# Editing a minibinder against the NgoFVII B3-like domain

How do you grip a protein surface that mixes charged side chains, small hydroxyl groups and aromatic rings? Polar groups give up favorable contacts with water when a binder covers them, so they need replacement partners, while rings need something to pack against. This site, on the bacterial restriction endonuclease type II NgoFVII C-terminal B3-like DNA-binding domain-containing protein, posed both problems to a 93-residue minibinder.

Every structure and binding outcome here was computed, and none was measured in an experiment.

Target sequence: MPKKGDYFIVSLTKSNLSWGTNRHTDSRDKIDGEAYISIPREKAVQFEIYNSNKGKEGIGYNEFNATSDDGLLKVTVKVAGSTKANDVYAKNLQTSGDLKKLGVWFNQINAAVGDRIEVHWISSTDIILTKI

Starting binder: MSPEERRAREAAELLEIARELARVLGAQGPPLTGGQAERMRRLLAELRRKATDPRIRQDVEFVEDALAARNSGDVDFLIDELVYLAEKKVAQQ

Predicted starting complex, target first:
């Protein structure tokens, strides 16, 4: 499980910024403005960031309380699940509840492809998002 | 061959290439070796050449971008989504 002081930095891709515009899914309709933050696989393994295949769900397991350092974003984020039952590691962070909040924040901070986002655990349940 | 049979064969071919991408990635996903990354780029180029569906073509571009950025989590996630899209295309035939 992630703990205070764990962090990673990831560069934004076109997919991260435009996820809702070009998505297809069997599970739900995508919403224009939906976005996500990728989790490096080595960090998911190192910090033990699990999806629901590990058998636990909720805050501190596959969900985290996210705030941005600029104060503009406050949202619960959830890691993506997997259809592969033996794949227990998180792949990305998506918003839970209000699916547009992350994309709205990216627009507010003028995020572009190649910009870097830091994801920093300040506790086992809480993360700070920072464009660096 | 009827147009329906051609479309079904084309969808199945795209799915096989997408599944091979997933096999190159392996059960646990990244990090990729240089050899794995090169094989994935060749498979992605084949998909880009053969696919006419713009959503498949965009997902191929997303995987290529993730590989170039060395974004291992994104490569893993996007290949899963590409396989789902290809499976859906086959099911629709």
């Amino acid at each position: 499980m992630p703990k205070k002081g764990d962090y990673f930095i990831v560069s934004l891709t076109k997919s991260n910024l435009s996820w809702g515009t070009n998505r297809h899914t069997d599970s739900r309709d995508k919403i224009d403005g939906e976005a996500y933050i990728s989790i490096p696989r080595e960090k998911a393994v190192q910090f033990e960031i699990y999806n629901s295949n590990k058998g636990k769900e909720g805050i501190g397991y596959n969900e985290f309380n996210a705030t941005s350092d600029d104060g503009l974003l406050k949202v619960t984020v959830k890691v993506a699940g997997s259809t592969k039952a033996n794949d227990v590691y998180a792949k990305n962070l998506q918003t839970s509840g209000d699916l547009k909040k992350l994309g709205v924040w990216f627009n507010q901070i003028n995020a572009a492809v190649g910009d870097r986002i830091e994801v920093h655990w300040i506790s086992s349940t809480d993360i700070i998002l920072t464009k660096i | 061959m009827s147009p329906e049979e051609r479309r079904a064969r084309e969808a199945a071919e795209l799915l096989e290439i997408a599944r091979e991408l997933a096999r190159v990635l392996g059960a646990q996903g990244p990090p990729l070796t240089g050899g794995q990354a090169e094989r994935m780029r060749r498979l992605l180029a084949e998909l880009r050449r053969k696919a006419t569906d713009p959503r498949i073509r965009q997902d191929v571009e997303f995987v290529e971008d993730a590989l170039a950025a060395r974004n291992s989590g994104d490569v893993d996630f996007l290949i899963d989504e590409l396989v789902y899209l290809a499976e859906k295309k086959v099911a629709q035939q």

Each mutant was built from the best design so far and compared with it. All edits were to the binder.

## F62H

In helix 3, binder F62 lay against target K14 and S15. With histidine there, the mutant came out ahead in the prediction and became the best design so far. H62 touched target S15 and N22, while binder Q58 gained a hydrogen bond to target H24, and binder N71 gained one to the backbone of target S11. The benefit may have come from these wider adjustments as much as from the ring itself.

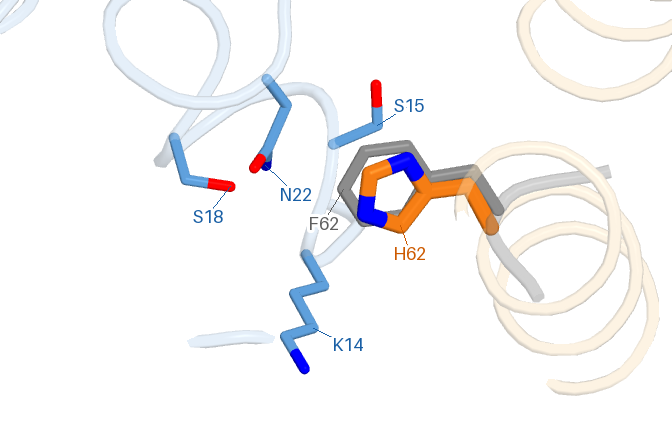
F62H near target K14, S15, S18 and N22, with the old side chain gray, the new one orange and target residues blue. Dashes in these pictures mark polar contacts in a single prediction; some don't hold up in repeat predictions, and the text doesn't count them.

## R55L

Binder R55, also in helix 3, rested on target H24. Predicted affinity was far lower with leucine, and the edit was dropped. The binder could not be placed reliably, so there were no new contacts to interpret. A short, branched side chain may have lacked the reach or polarity of arginine.

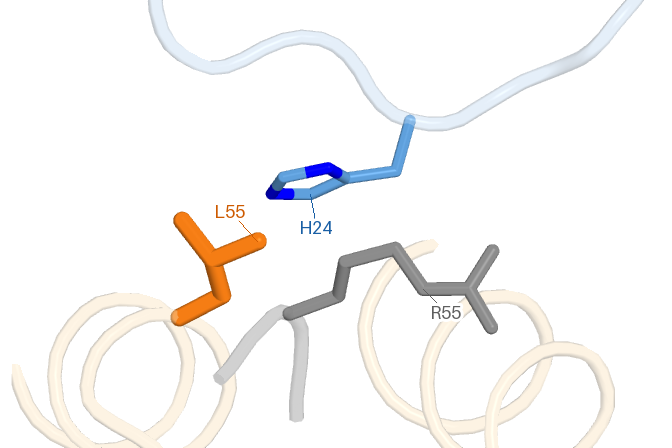
R55L beside target H24.

## A66D+L78I+E81Q

Binder A66 in helix 3 grazed target T13, while L78 and E81 in helix 4 touched target S15 and W19, respectively. The triple mutant was far inferior by the score and was discarded. No dependable complex emerged. Added charge near the interface or a β-branched residue in a helix could have been costly, but the edits could not be judged separately.

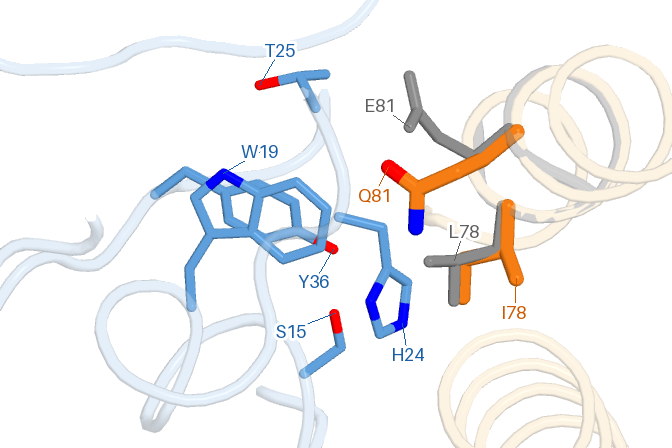
E81Q and L78I, overlaid on the earlier design's pose, near target S15, W19, H24, T25 and Y36.

## R55M

This edit replaced binder R55, the neighbor of target H24, with methionine. The mutant came out far behind in the prediction, so arginine stayed. M55 touched target N22, R23 and H24, but binder Q58 lost its hydrogen bond to target H24. Since both nonpolar replacements fared badly, arginine's charged, hydrogen-bonding tip probably mattered in a way its direct contacts did not reveal.

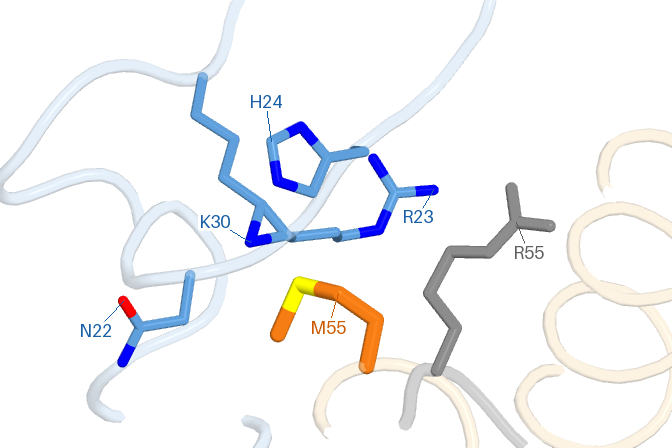
R55M with target N22, R23 and H24.

## S72D

Binder S72 in helix 4 brushed target P40 and E42. Aspartate left predicted affinity about the same and was not kept. D72 found no consistent partner, which suggested that its charge had little to do in this setting.

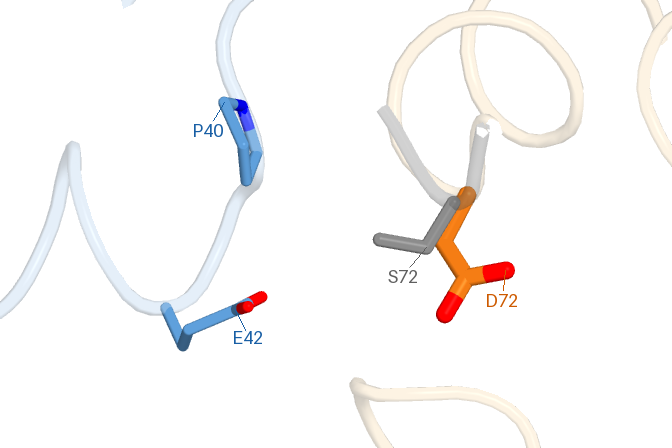
S72D near target P40 and E42.

## P30K

Binder P30 sat in a loop, in marginal contact with target E42. The lysine mutant was far superior by the score and became the best design so far.

K30 itself only skimmed target R41 and E42. The new interactions appeared earlier in the chain, where the backbones of binder L25 and G26 formed hydrogen bonds to target R41, and L25 also settled against it. Proline restricts backbone geometry, so removing it plausibly let the loop turn its carbonyls toward the arginine, an excellent hydrogen-bond donor.

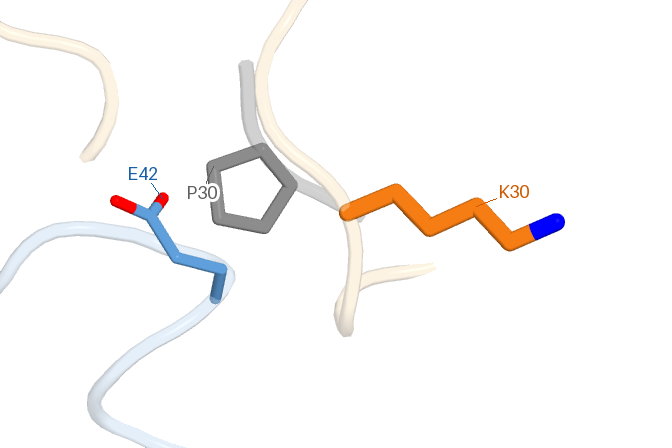
P30K near target E42, with the old binder overlaid on the new pose.

## F77Y

In helix 4, binder F77 nestled against target W19, Y36 and K91. Tyrosine came out about level in the prediction, and phenylalanine stayed. Y77 hydrogen-bonded to target W19 and touched target Y36, K91 and N92, but binder E81 and Y84 lost their contacts with target W19 and T25, respectively. The gains and losses may have cancelled.

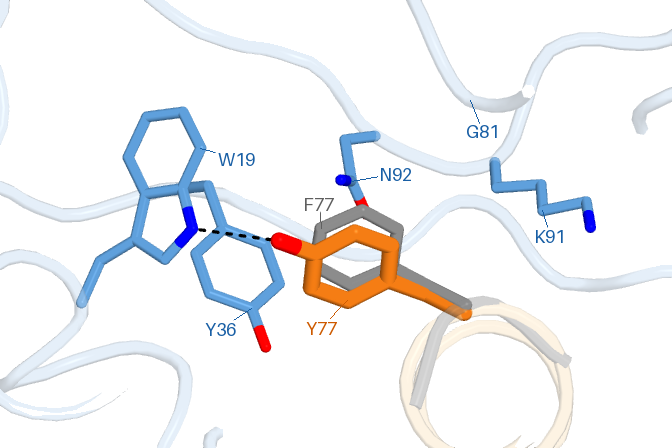
F77Y among target W19, Y36, K91 and N92.

## E81D

Binder E81 leaned on target W19 from helix 4. Shortening it to aspartate made little difference by the score, and the edit was set aside. D81 formed a hydrogen bond to target H24 instead, apparently trading one modest interaction for another.

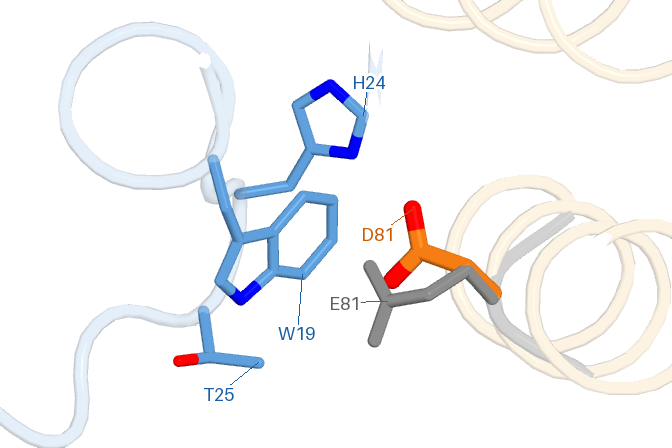
E81D with target W19, H24 and T25.

## P31Q+D65E+F77Y

The binder's loop residue P31 touched target E42, D65 in helix 3 just reached target K14, and F77 lay against target W19, Y36 and K91. Predicted affinity was lower for this combination, which was not carried forward.

Q31 kept the contact with target E42, E65 leaned on target K14, and Y77 again bonded to target W19. However, binder S72 lost its packing against target R41, as did binder E81 against target W19. Because F77Y alone had been neutral, the cost probably arose from the other edits or from the combination.

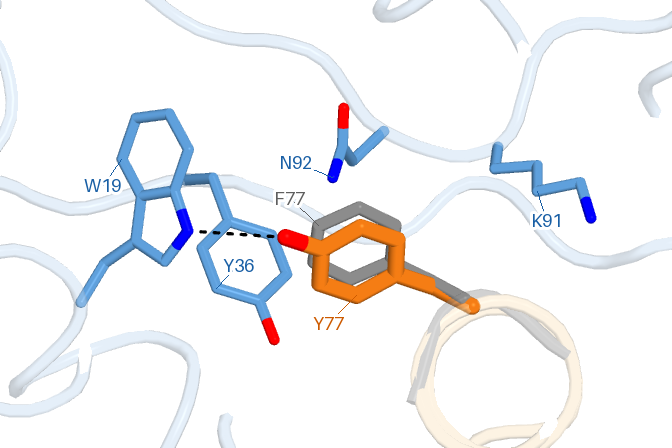
The F77Y edit of this mutant, near target W19, Y36, K91 and N92.

## K88R

Binder K88 in helix 4 had no lasting contact with the target. The arginine mutant roughly tied in the prediction, so lysine remained. R88 did form a salt bridge with target D26, but such pairs often add little when water competes for both charges, which may have been the case here.

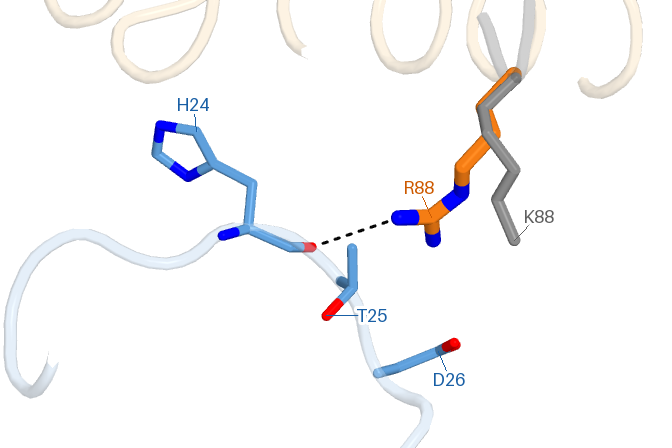
K88R near target H24, T25 and D26.

## D59L+H62F+S72D

In helix 3, binder D59 hydrogen-bonded to target H24, and binder H62 touched target S15 and N22. Binder S72 by now lay against target R41 and bonded to its backbone. Predicted affinity was higher with the three edits, making this the best design so far.

L59 packed against target H24, the restored F62 spanned target K14, S15, W19 and N22, and D72 preserved the serine's contacts. In the binder loop, G29 and K30 gained backbone hydrogen bonds to target R41. Leucine and phenylalanine, about a helical turn apart, may have formed a nonpolar patch suited to the target's rings. No single edit could take the credit, and histidine's earlier advantage suggested that the preference at position 62 depended on its surroundings.

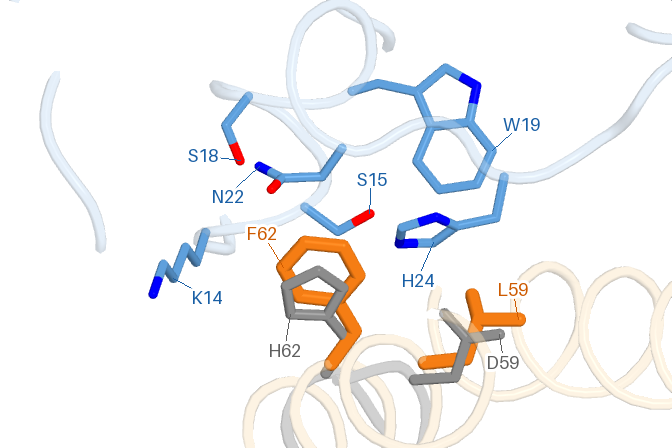
H62F and D59L with target K14, S15, W19, N22 and H24.

## G73E

Binder G73 in helix 4 lay just within reach of target S38, I39, P40, R41 and K91. With glutamate, the mutant fell far behind in the prediction and was rejected. It yielded no trustworthy binding arrangement. Glycine has no side chain, and there was probably no room for one where the two proteins approached so closely.

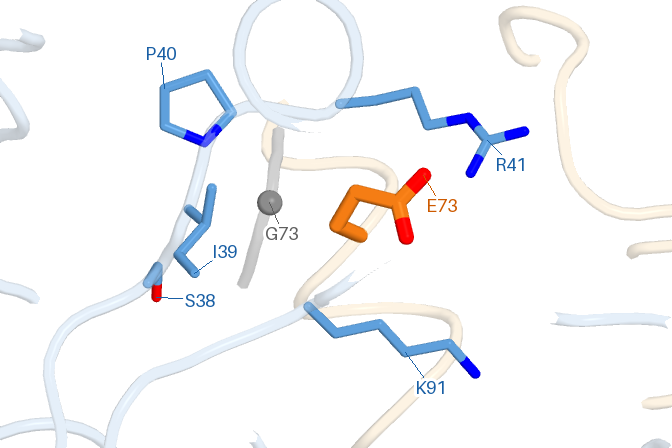
G73E near target S38, I39, P40, R41 and K91.

## A66G

Binder A66 made only a glancing contact with target T13. Glycine was about equal by the score and was not adopted. The light contact persisted, although binder D65 lost its hydrogen bond to the backbone of target K14, and binder D74 stopped packing against target T13. The alanine methyl seemed to contribute little overall.

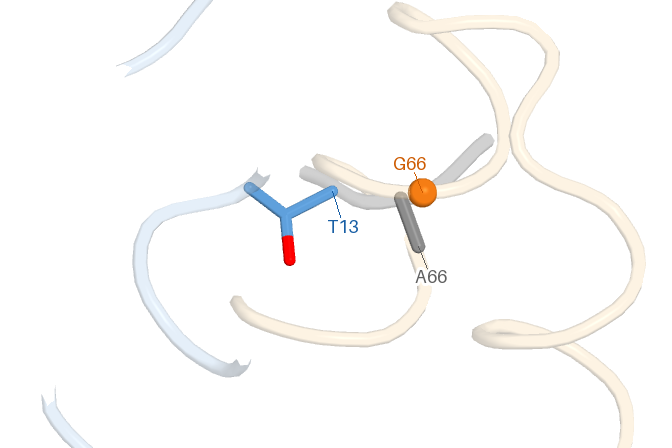
A66G beside target T13.

## L25W+R55Y+G73D

Binder L25 in helix 1 held target R41 through packing and a backbone hydrogen bond. Binder R55 touched target H24, and binder G73 faced the target stretch from S38 to R41. Predicted affinity was far lower, and the mutant was discarded. Its placement on the target was uncertain. Crowding at position 73 would fit the G73E result, though either new aromatic ring could also have contributed.

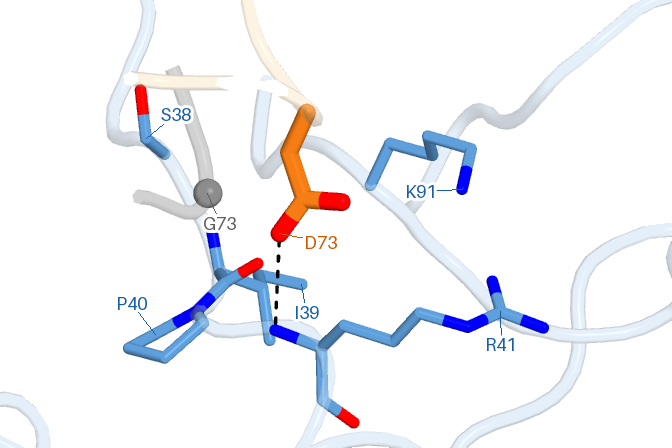
The G73D edit of this mutant, near target S38, I39, P40, R41 and K91.

## L59I

Binder L59 rested against target H24. Its isomer isoleucine came out about even in the prediction, and leucine was retained. I59 had no persistent target contact, so that particular packing interaction appeared dispensable.

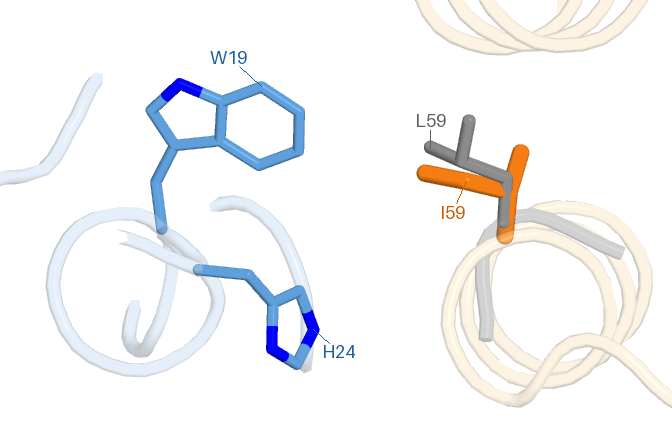
L59I near target W19 and H24.

## L25A

Binder L25 lay along target R41 while bonding to it through the backbone. The alanine mutant was far inferior by the score, so leucine stayed. A25 kept the hydrogen bond but lost the packing. Hydrogen bonds also vanished from binder G29, D65 and D74 to target R41, K14 and S38, respectively, although D74 gained one to target S15. Leucine's bulk probably steadied the arginine and helped seat the whole binder.

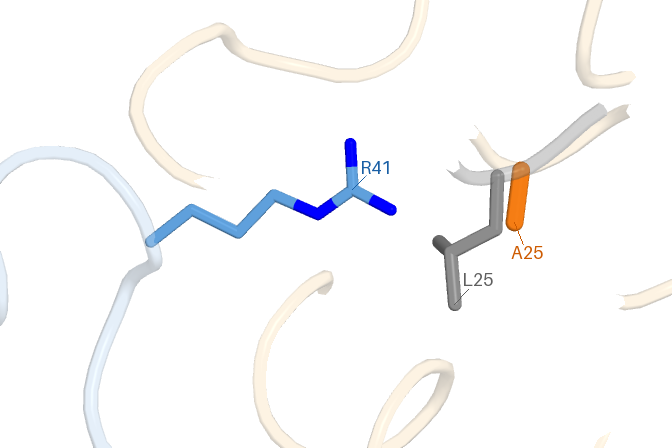
L25A beside target R41.

## Q28E

In the binder loop, Q28 touched target Y89 and K91 and hydrogen-bonded to the backbone of target A90. Predicted affinity hardly moved with glutamate, and the edit was not kept. E28 only brushed target R41 and Y89, and binder G29 and N71 lost their hydrogen bonds to target R41 and N16. The contacts did not explain why this cost so little.

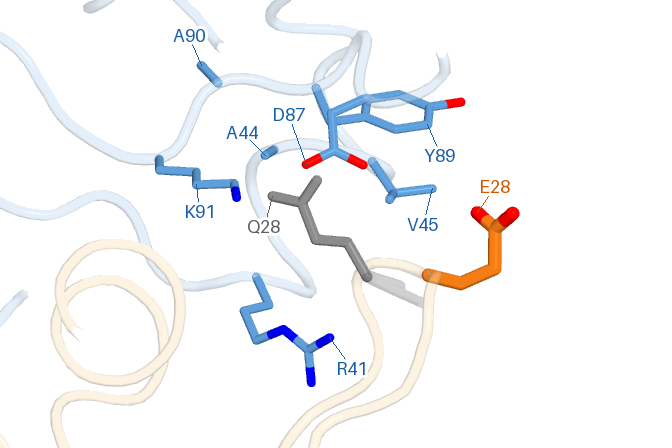
Q28E with target R41, D87, Y89, A90 and K91.

## E81D alongside L59, F62 and D72

Binder E81 still touched target W19 when aspartate was tried in the updated design. The mutant was again about level by the score, and glutamate remained. This time D81 made only faint contact with target W19 and T25, suggesting that the longer side chain's packing was not essential.

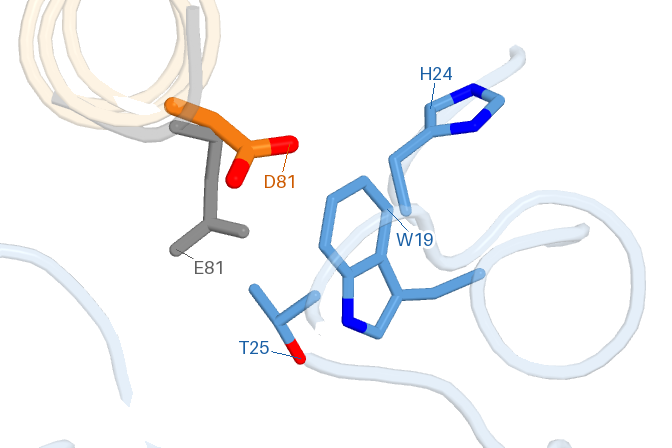
E81D in the updated design, near target W19, H24 and T25.

## D74P

Binder D74 in helix 4 hydrogen-bonded to target T13, Y36 and S38 and packed against the first two. The proline mutant came out far behind in the prediction and was dropped. No reliable complex was modelled. A carboxylate suits a cluster of hydroxyl-bearing residues, and proline's side chain cannot accept hydrogen bonds. That loss, perhaps with backbone strain, was the likely cause.

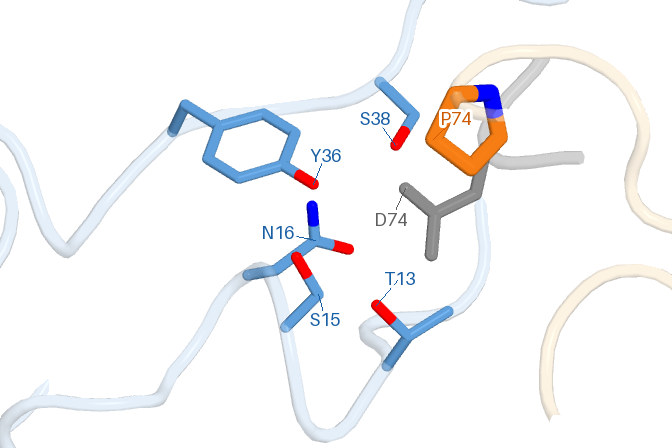
D74P among target T13, S15, N16, Y36 and S38.

## The resulting design

The best design overall was the D59L+H62F+S72D mutant, whose predicted affinity was far higher than the starting binder's and whose interface was modelled with confidence. Because position 62 had returned to phenylalanine, its net edits were P30K+D59L+S72D.

Final binder: MSPEERRAREAAELLEIARELARVLGAQGKPLTGGQAERMRRLLAELRRKATDPRIRQLVEFVEDALAARNDGDVDFLIDELVYLAEKKVAQQ

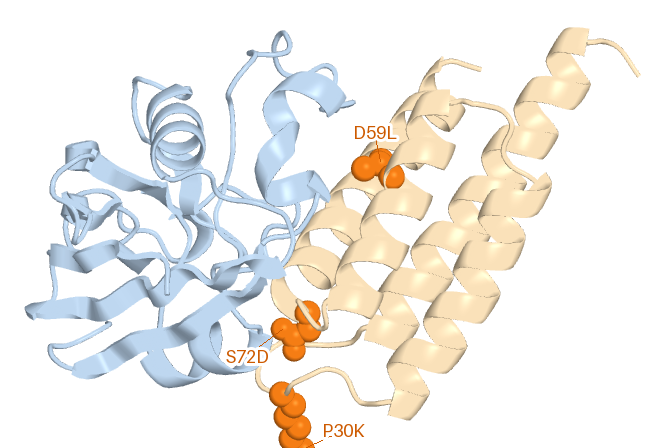
The final complex, with the target pale blue, the binder pale orange and the side chains changed by P30K, D59L and S72D as orange spheres.

## What this target wants from a binder

The predictions favored a binder that wrapped target R41 in backbone hydrogen bonds, supplied by the stretch from binder L25 to K30. That arrangement went with leucine's bulk at position 25 and lysine in place of proline at 30.

On binder helix 4, they favored glycine at 73 and aspartate at 74, facing target T13, Y36 and S38. An aromatic ring at 77, either phenylalanine or tyrosine, met target W19 and Y36. Binder D76 formed salt bridges with target R41 and K91, and binder D80 with target K91, though neither acid was edited. On helix 3, the predictions favored arginine at 55, and nonpolar residues at 59 and 62 did well in combination with D72.

The edits to avoid, by these predictions, were shrinking binder L25, making R55 nonpolar, putting an acidic side chain on G73 and replacing D74 with proline. Conservative edits at binder positions 28, 59, 66, 77, 81 and 88 were tolerated singly but brought no predicted gain, even when they added a hydrogen bond or salt bridge.